Substitutions in a nanobody designed against acireductone dioxygenase

The target, acireductone dioxygenase from Nitrososphaeria: MDNIFDLDSMLLELNKKGNSSCSLDVLHNNSFEVGVLRLNPGQKDTQGPHSEDELYFVMEGKGLINILEKNHEIRKGSCIFVPSKTKHYFHGNKERLVVLYVFNVSKS

The starting nanobody (VHH): QLQLVESGGGLVQAGGSMRLSCAASRNFDSNNSGWHRQAPGKQRELVAKIGELSTDYADSVKGRFTISRDNTKNTVYLQMNSLKVEDTAVYYCAARDLRTRKYYWGQGTQVTVSS

Computed backbone of the complex, before any changes:
Amino acid sequence: MDNIFDLDSMLLELNKKGNSSCSLDVLHNNSFEVGVLRLNPGQKDTQGPHSEDELYFVMEGKGLINILEKNHEIRKGSCIFVPSKTKHYFHGNKERLVVLYVFNVSKS
Amino acid sequence: QLQLVESGGGLVQAGGSMRLSCAASRNFDSNNSGWHRQAPGKQRELVAKIGELSTDYADSVKGRFTISRDNTKNTVYLQMNSLKVEDTAVYYCAARDLRTRKYYWGQGTQVTVSS
């Protein structure tokens, strides 16, 4: 059972899926889905609202997150809570943006 | 809208085996797939999940059930061995579309294990 995940390993696996792929799910159980989102400059974040609460942790880069039509500046060290069914997307990054995410998966 | 369609359910004697399939209605780039079940009078529970780097199983099915996938067919399987009456439930396929990050559910397939 793997209890420790390494960000560099996650990014290597994501890169194997090709540059058009922007996220990789690495852990999911009865409680959480955990993964990484990587957004290259010019790459669009096409996600829609989802049924789960979500936490993001910015691991690399800086840019903006739009939440309900309002932009918020983010950078390495930012922690972002997005409630269920809330429209949001990352943008405005001039260099690679790497974000760790956690979904709550209790009663899906 | 993506649709997930389960197949392979039915009636089986205790100790038997059954294989469930879940096919996506169109090609998509999702590797976060799983099976849940809901027995009469109980809450829906996760049975098995498969991702790029890991699989996870409910304790009640470990060693008996195996989740697998065929990415060329957009299909996820649940092989169920050594079935018990307690495994009787409606089994649901679920998957997250990693491009849109929306979570999709199938309509379910009944599995009934007779003693």
């Amino acid at each position: 059972m793997d209890n420790i995940f390494d960000l560099d390993s996650m990014l290597l696996e994501l890169n194997k899926k090709g540059n058009s792929s922007c996220s990789l799910d690495v852990l999911h159980n009865n409680s959480f889905e955990v993964g990484v989102l990587r957004l290259n400059p010019g790459q669009k974040d096409t996600q829609g609202p989802h049924s789960e609460d979500e936490l993001y942790f910015v691991m690399e880069g800086k840019g903006l997150i739009n939440i309900l039509e309002k932009n918020h500046e983010i950078r390495k060290g930012s922690c972002i809570f997005v409630p269920s069914k809330t429209k949001h997307y990352f943008h405005g990054n001039k260099e690679r943006l790497v974000v760790l995410y956690v979904f709550n998966v209790s009663k899906s | 809208q993506l649709q997930l369609v389960e197949s392979g359910g039915g009636l089986v004697q205790a100790g038997g085996s059954m294989r469930l399939s879940c096919a996506a209605s169109r090609n998509f780039d999702s590797n976060n797939s799983g099976w849940h079940r809901q027995a009469p009078g109980k809450q829906r529970e996760l049975v098995a999940k498969i991702g790029e780097l890991s699989t996870d199983y409910a304790d009640s099915v470990k060693g008996r059930f195996t989740i697998s996938r065929d990415n060329t067919k957009n299909t996820v399987y649940l092989q169920m061995n050594s079935l018990k009456v307690e495994d009787t439930a409606v089994y649901y396929c679920a998957a997250r579309d990693l491009r849109t990050r929306k979570y999709y559910w199938g309509q379910g397939t009944q599995v009934t294990v007779s003693s």

The site takes in the target's S23–H28 strand and the following N29–N30 loop, helix residues E13 and K17, and the T46–H50 loop. It also includes the acidic target residues E33, E52 and E54, the aromatic Y56, Y101 and F103, and both ends of the target chain. Numbering is sequential along each chain and follows no antibody scheme.

Every structure and outcome here is a computed prediction, and none comes from a laboratory measurement. Substitutions are always in the binder, and each trial is compared with the parent, the best design up to that point.

1. What does N31E, which adds a negative charge to CDR1, do? Predicted affinity decreases. Binder N31 only grazes target K17, and although glutamate could in principle pair with lysine, the variant has no reliable modelled pose. So faint a contact does not explain the loss.

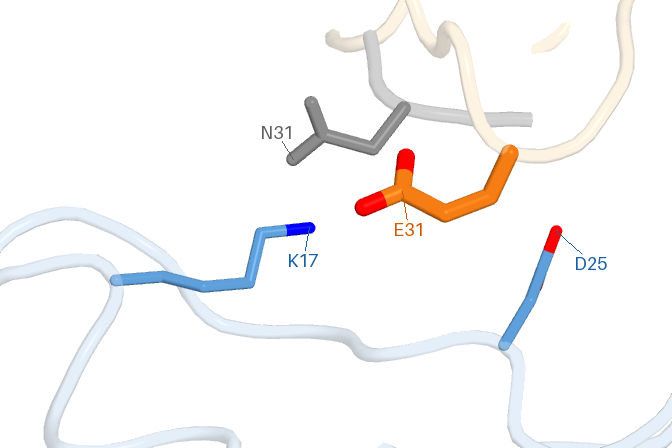
N31E near target K17 and D25, with the old side chain in gray, the new one in orange and target residues in blue. The close-ups each come from a single predicted structure, whose polar contacts are dashed; some don't hold up in repeat predictions, and the text doesn't count them.

2. How does Y103W in CDR3 fare? It lowers predicted affinity. Binder Y103 lies at the fringe of target E33 and E52, and with tryptophan the complex cannot be modelled confidently. The larger ring may be hard to accommodate.

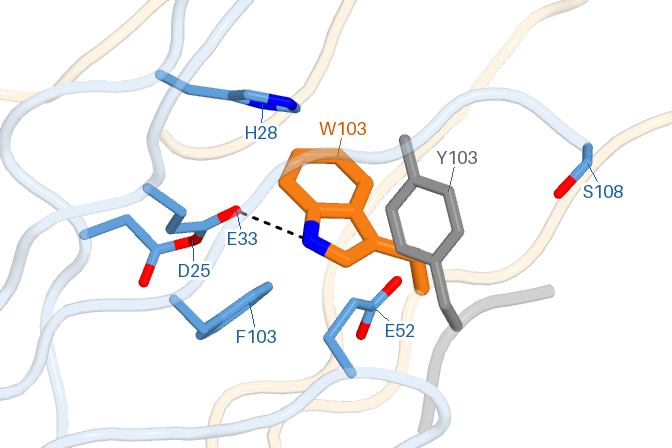
Y103W among target D25, H28, E33, E52, F103 and S108.

3. What follows from R101N, also in CDR3? Predicted affinity falls. Binder R101 forms a salt bridge with target E54, hydrogen-bonds to target Q47 and Y56, and lies against target Q47, Y101 and F103. The variant's placement is uncertain, but short, neutral asparagine probably supplies neither the reach nor the charge for this network.

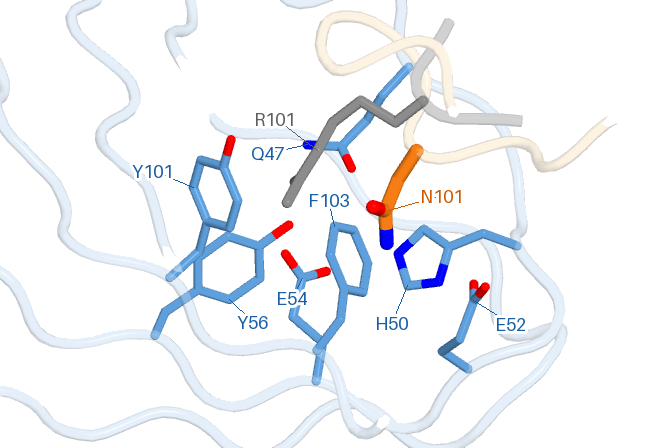
R101N laid onto the parent's pose, with target Q47, E54, Y56, Y101 and F103.

4. What happens with G51P/T100E, in CDR2 and CDR3? The pair decreases predicted affinity. In the parent, binder G51 brushes target H28, and binder T100 shares a backbone hydrogen bond with target G48. The variant finds no dependable pose. Proline may restrict the backbone, or glutamate may sit poorly near an acidic surface, but the effects cannot be separated.

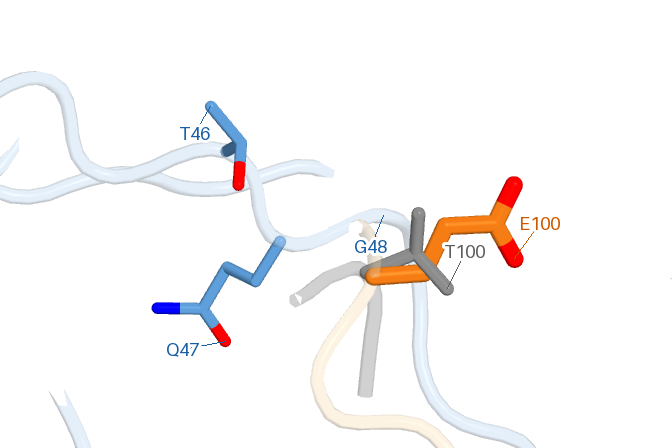
T100E beside target T46, Q47 and G48.

5. What if R96Q removes a positive charge from CDR3? Predicted affinity goes down, so the starting design remains the parent. Binder R96 forms salt bridges with target E33 and E52 and rests on target F103. Glutamine cannot form ion pairs, which may be why the variant cannot be placed with confidence.

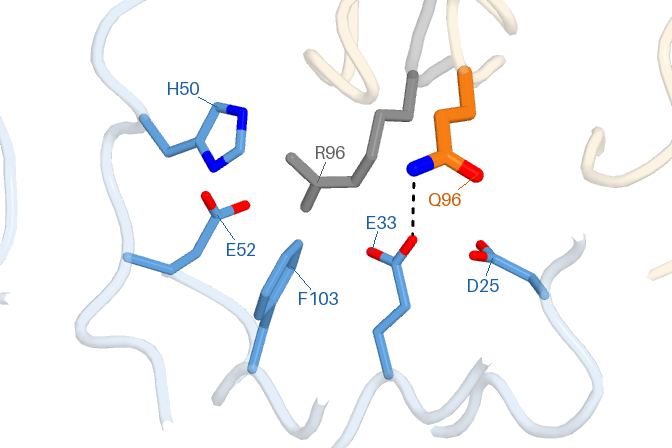
R96Q with target D25, E33, H50, E52 and F103.

6. How does K49Y in CDR2 compare? Predicted affinity increases greatly, and this variant becomes the parent. Binder K49 lies against target H28 and pairs with target E33, whereas tyrosine keeps only the H28 contact. Elsewhere, binder L46 gains packing with target H28 and a backbone hydrogen bond to target N30, binder R96 settles against target E33, and binder D56 leaves target N29. An aromatic ring beside the histidine, with these adjustments, appears to outweigh the lost salt bridge.

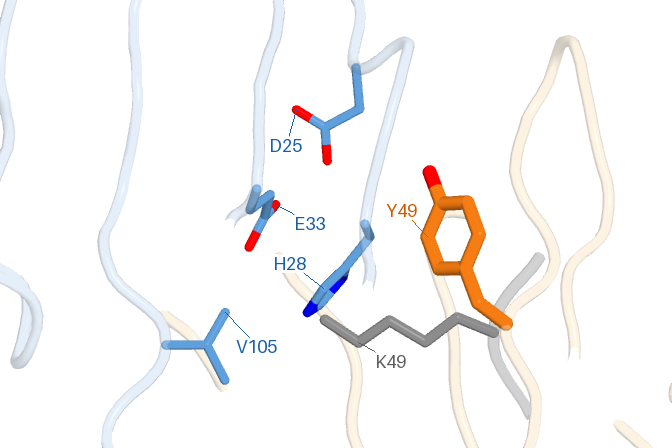
K49Y with target D25, H28, E33 and V105.

7. What does D56Y/T100S do in CDR2 and CDR3? It raises predicted affinity, and both substitutions are carried forward. Binder D56 scarcely reaches target M1 and H28, while the tyrosine rests against target H28 and N29. Binder S100 keeps the backbone bond to target G48. Binder R44 and L46 gain packing with target S108 and N30, respectively, and binder Y49 gains a hydrogen bond to target D25, while binder R99 loses its backbone bond to target T46. The new ring is a plausible cause, though neither substitution is tested alone.

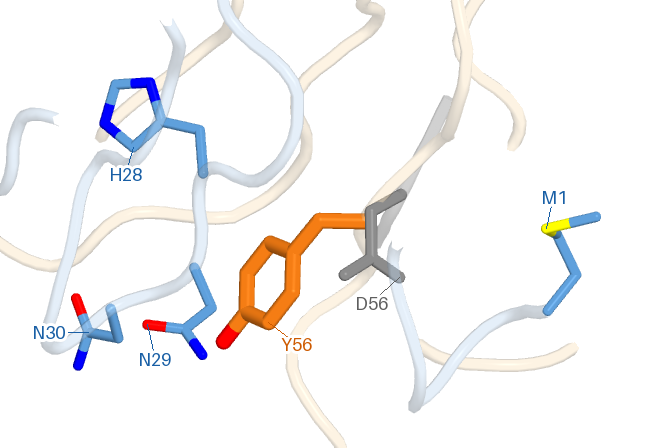
D56Y with target M1, H28, N29 and N30.

8. What comes of removing the hydroxyl with Y56F? Predicted affinity is essentially unchanged, and the parent keeps its tyrosine. The ring's contacts shift from target H28 and N29 to target M1, N29 and N30, and binder L46 loses its packing with N30. The hydroxyl seems dispensable.

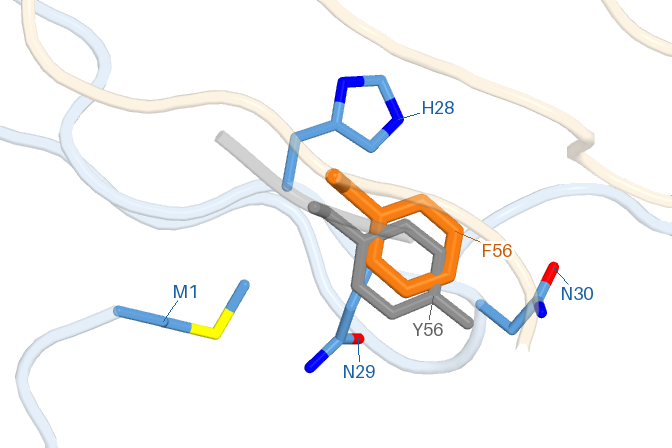
Y56F with target M1, H28, N29 and N30.

9. How does Y56L/R96H fare? Predicted affinity drops sharply. The pair replaces both the ring against target H28 and N29 and the arginine bridging target E33 and E52, and no trustworthy pose remains. Leucine lacks a flat face and histidine is short and mostly neutral, so either could be responsible.

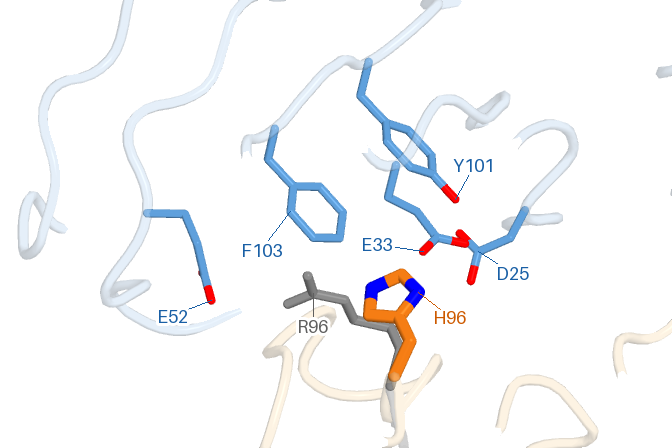
R96H with target D25, E33, E52, Y101 and F103.

10. What does R96Q do in the current parent? It causes a large decrease in predicted affinity. Binder R96 still pairs with target E33 and E52 and leans on target F103, and glutamine again leaves the pose unresolved. The substitutions adopted since trial 5 apparently cannot compensate for losing this arginine.

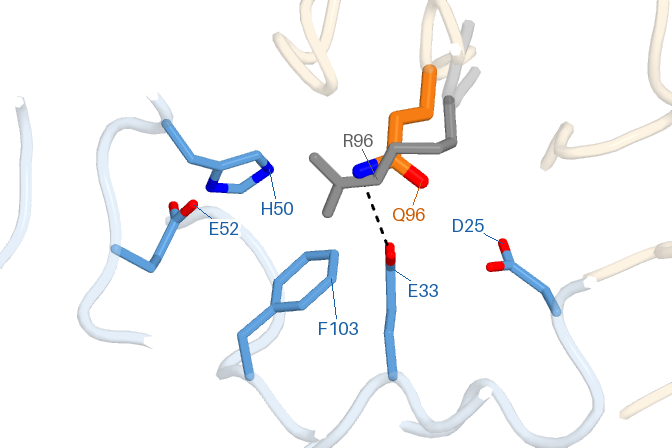
R96Q beside target D25, E33, H50, E52 and F103.

11. What is the effect of S54F in CDR2? Predicted affinity increases, giving a new parent. Binder S54 hydrogen-bonds to the backbone of target V26, whereas phenylalanine lies along target D25, V26, L27 and H28. Binder Y49 loses its hydrogen bond to target D25, and binder L53 its contact with target V26. Covering the strand with a broad nonpolar ring seems to be worth more than these interactions.

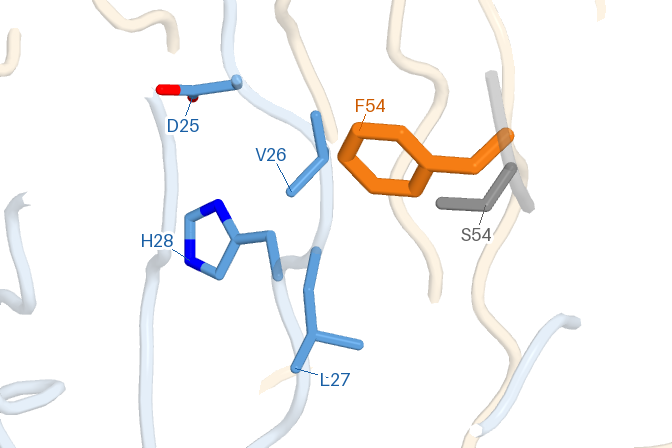
S54F along target D25, V26, L27 and H28.

12. What does Y56L do on its own? Predicted affinity decreases steeply. In this parent, binder Y56 sits against target M1, H28 and N29, but leucine only skims M1 and H28. Binder L46 loses its packing with target N30, though binder Y49 gains a hydrogen bond to target H28. Taken with trial 8, this suggests that the position needs an aromatic ring and that hydrophobicity alone is insufficient.

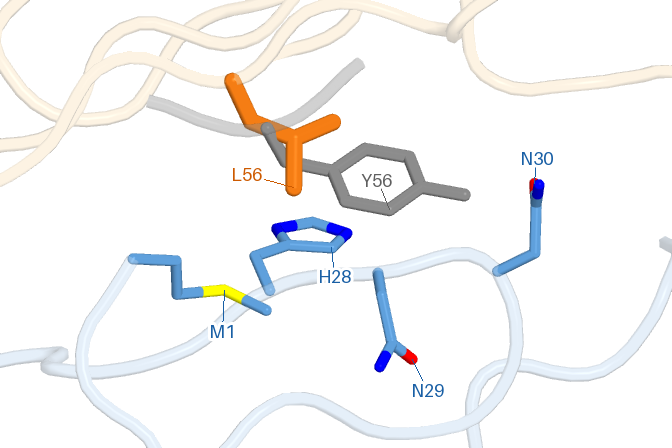
Y56L with target M1, H28, N29 and N30.

13. What if Y103A trims a CDR3 side chain to a methyl group? Predicted affinity declines. Binder Y103 now rests against target H28, while alanine makes only a marginal contact with target E52. A new hydrogen bond from binder R44 to the backbone of target S108 does not appear to make up for the missing ring.

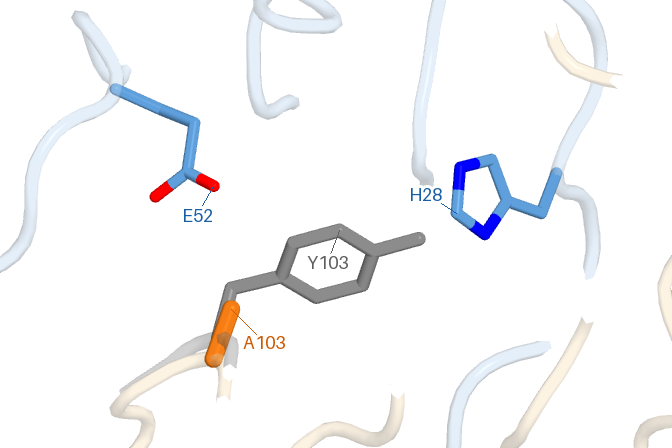
Y103A with target H28 and E52.

14. How does the design respond to R96G? Predicted affinity falls by a wide margin. Glycine has no side chain to pair with target E33 and E52 or to cover target F103, and the variant has no convincing pose. Extra flexibility in CDR3 may add to the cost.

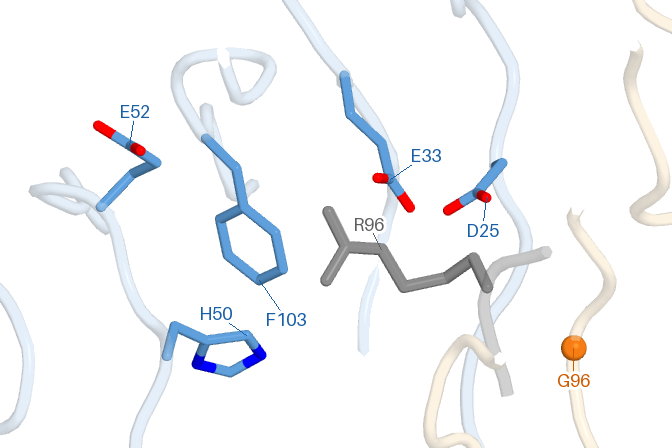
R96G with target D25, E33, H50, E52 and F103.

15. What about the polar substitution Y103Q? Predicted affinity decreases. Like alanine, glutamine gives up the packing against target H28 and hardly reaches target E52, although binder Y49 regains its hydrogen bond to target D25. A flexible amide seems a poor stand-in for the ring.

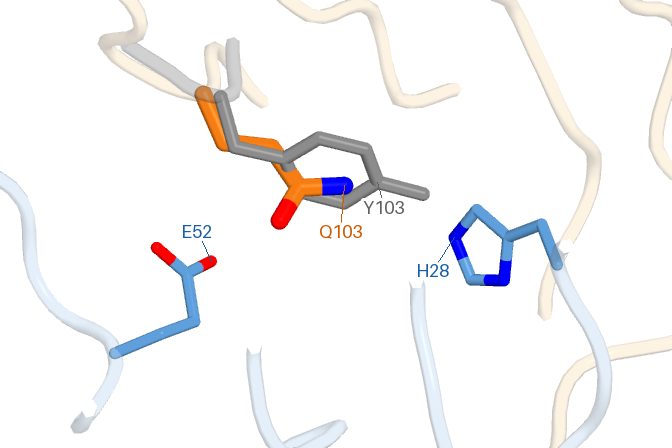
Y103Q with target H28 and E52.

16. What results from Y49N/Y103N? There is a large drop in predicted affinity. Binder N49 still touches target H28, but binder N103 loses that contact and forms no other lasting one. Binder L46 loses its packing with target H28 and its backbone bond to target N30, and binder Q43 parts from target K107. In CDR1, binder D29 gains a salt bridge to target K17, and binder N31 and N32 gain hydrogen bonds to target D25. These gains apparently cannot replace the packing around H28, though each substitution's share is unknown.

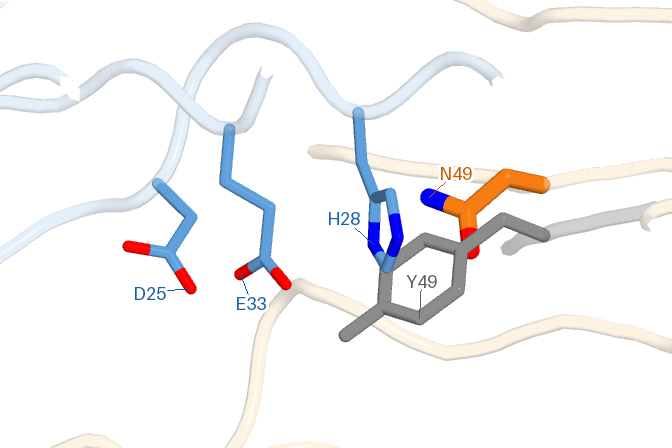
Y49N with target D25, H28 and E33.

17. How does a different ring, Y49H, compare? It lowers predicted affinity. Histidine keeps the packing against target H28 and adds hydrogen bonds to target D25 and H28, so the contacts alone do not explain the result. The smaller, more polar ring may bury less surface or cost more to strip of water.

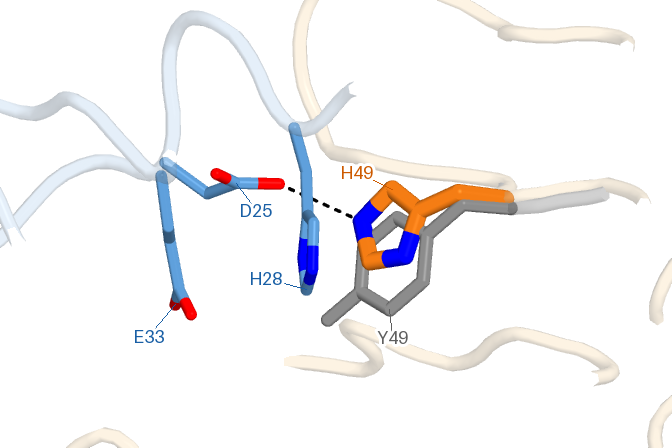
Y49H with target D25, H28 and E33.

18. What happens with L53V/Y103R, in CDR2 and CDR3? Predicted affinity goes down. Valine keeps the leucine's contact with target E13 and adds target V26. Arginine trades the tyrosine's packing against target H28 for a hydrogen bond to it and salt bridges with target E33 and E52. Binder R96 already serves those acids, so another arginine may add little, but the valine could also contribute to the loss.

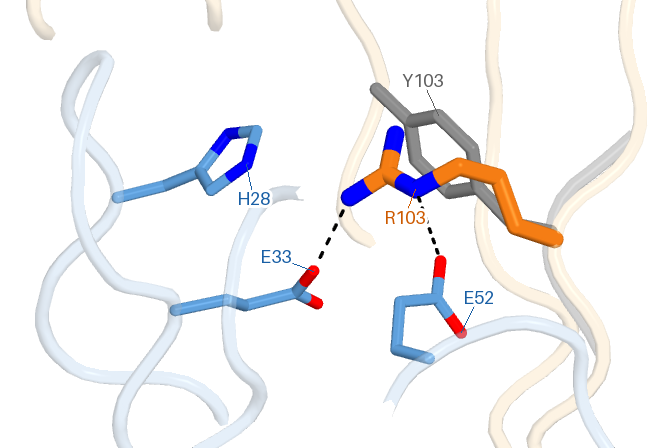
Y103R with target H28, E33 and E52.

19. What does shortening a CDR2 acid with E52D do? Predicted affinity holds about steady, and the parent is retained. Binder E52 forms a salt bridge with target K17 and lies against target K17 and L24. Aspartate keeps only the salt bridge, suggesting that this packing contributes little.

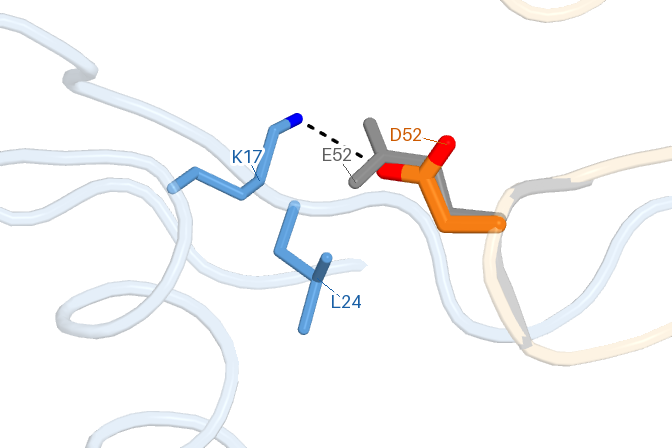
E52D with target K17 and L24.

The best design overall comes from trial 11 and carries K49Y/S54F/D56Y/T100S. Its predicted affinity is far higher than that of the start, and its interface is modelled with confidence.

Its sequence: QLQLVESGGGLVQAGGSMRLSCAASRNFDSNNSGWHRQAPGKQRELVAYIGELFTYYADSVKGRFTISRDNTKNTVYLQMNSLKVEDTAVYYCAARDLRSRKYYWGQGTQVTVSS

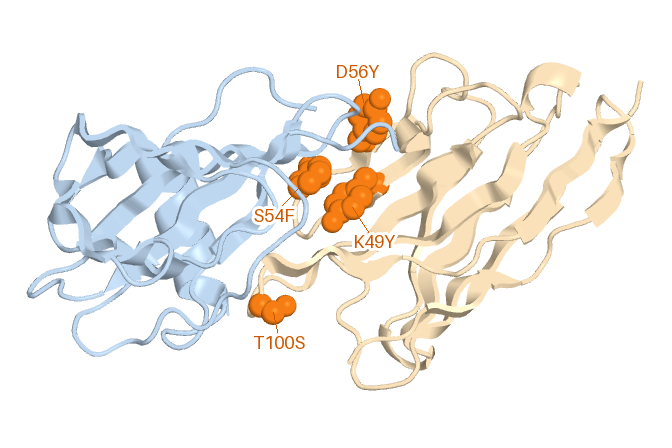
The whole final complex, with the target in pale blue, the binder in pale orange and the side chains that differ from the start as orange spheres.

Against this target, the predictions favor a cluster of aromatic side chains around target H28 and its strand. In the binder, that means tyrosine at 49 and 103, phenylalanine at 54, and tyrosine or phenylalanine at 56. They also favor long, positively charged side chains where the target mixes acids with rings: binder R96 for target E33, E52 and F103, and binder R101 for target E54 and the neighboring Q47, Y56, Y101 and F103.

Either acid at binder position 52 can pair with target K17. The favored design also keeps a backbone hydrogen bond from binder S100 to target G48, along with framework contacts from binder L46 to target H28–N30 and from binder Q43 and R44 to target K107, although no trial isolates their contributions.

The predictions disfavor replacing binder R96 or R101, putting leucine at 56, or exchanging the tyrosines at 49 and 103 for smaller or more polar residues. Tryptophan at 103, glutamate at 31 and the G51P/T100E pair also lower predicted affinity. Around target H28, extra hydrogen bonds and salt bridges are a poor guide, and the predictions favor well-fitted rings.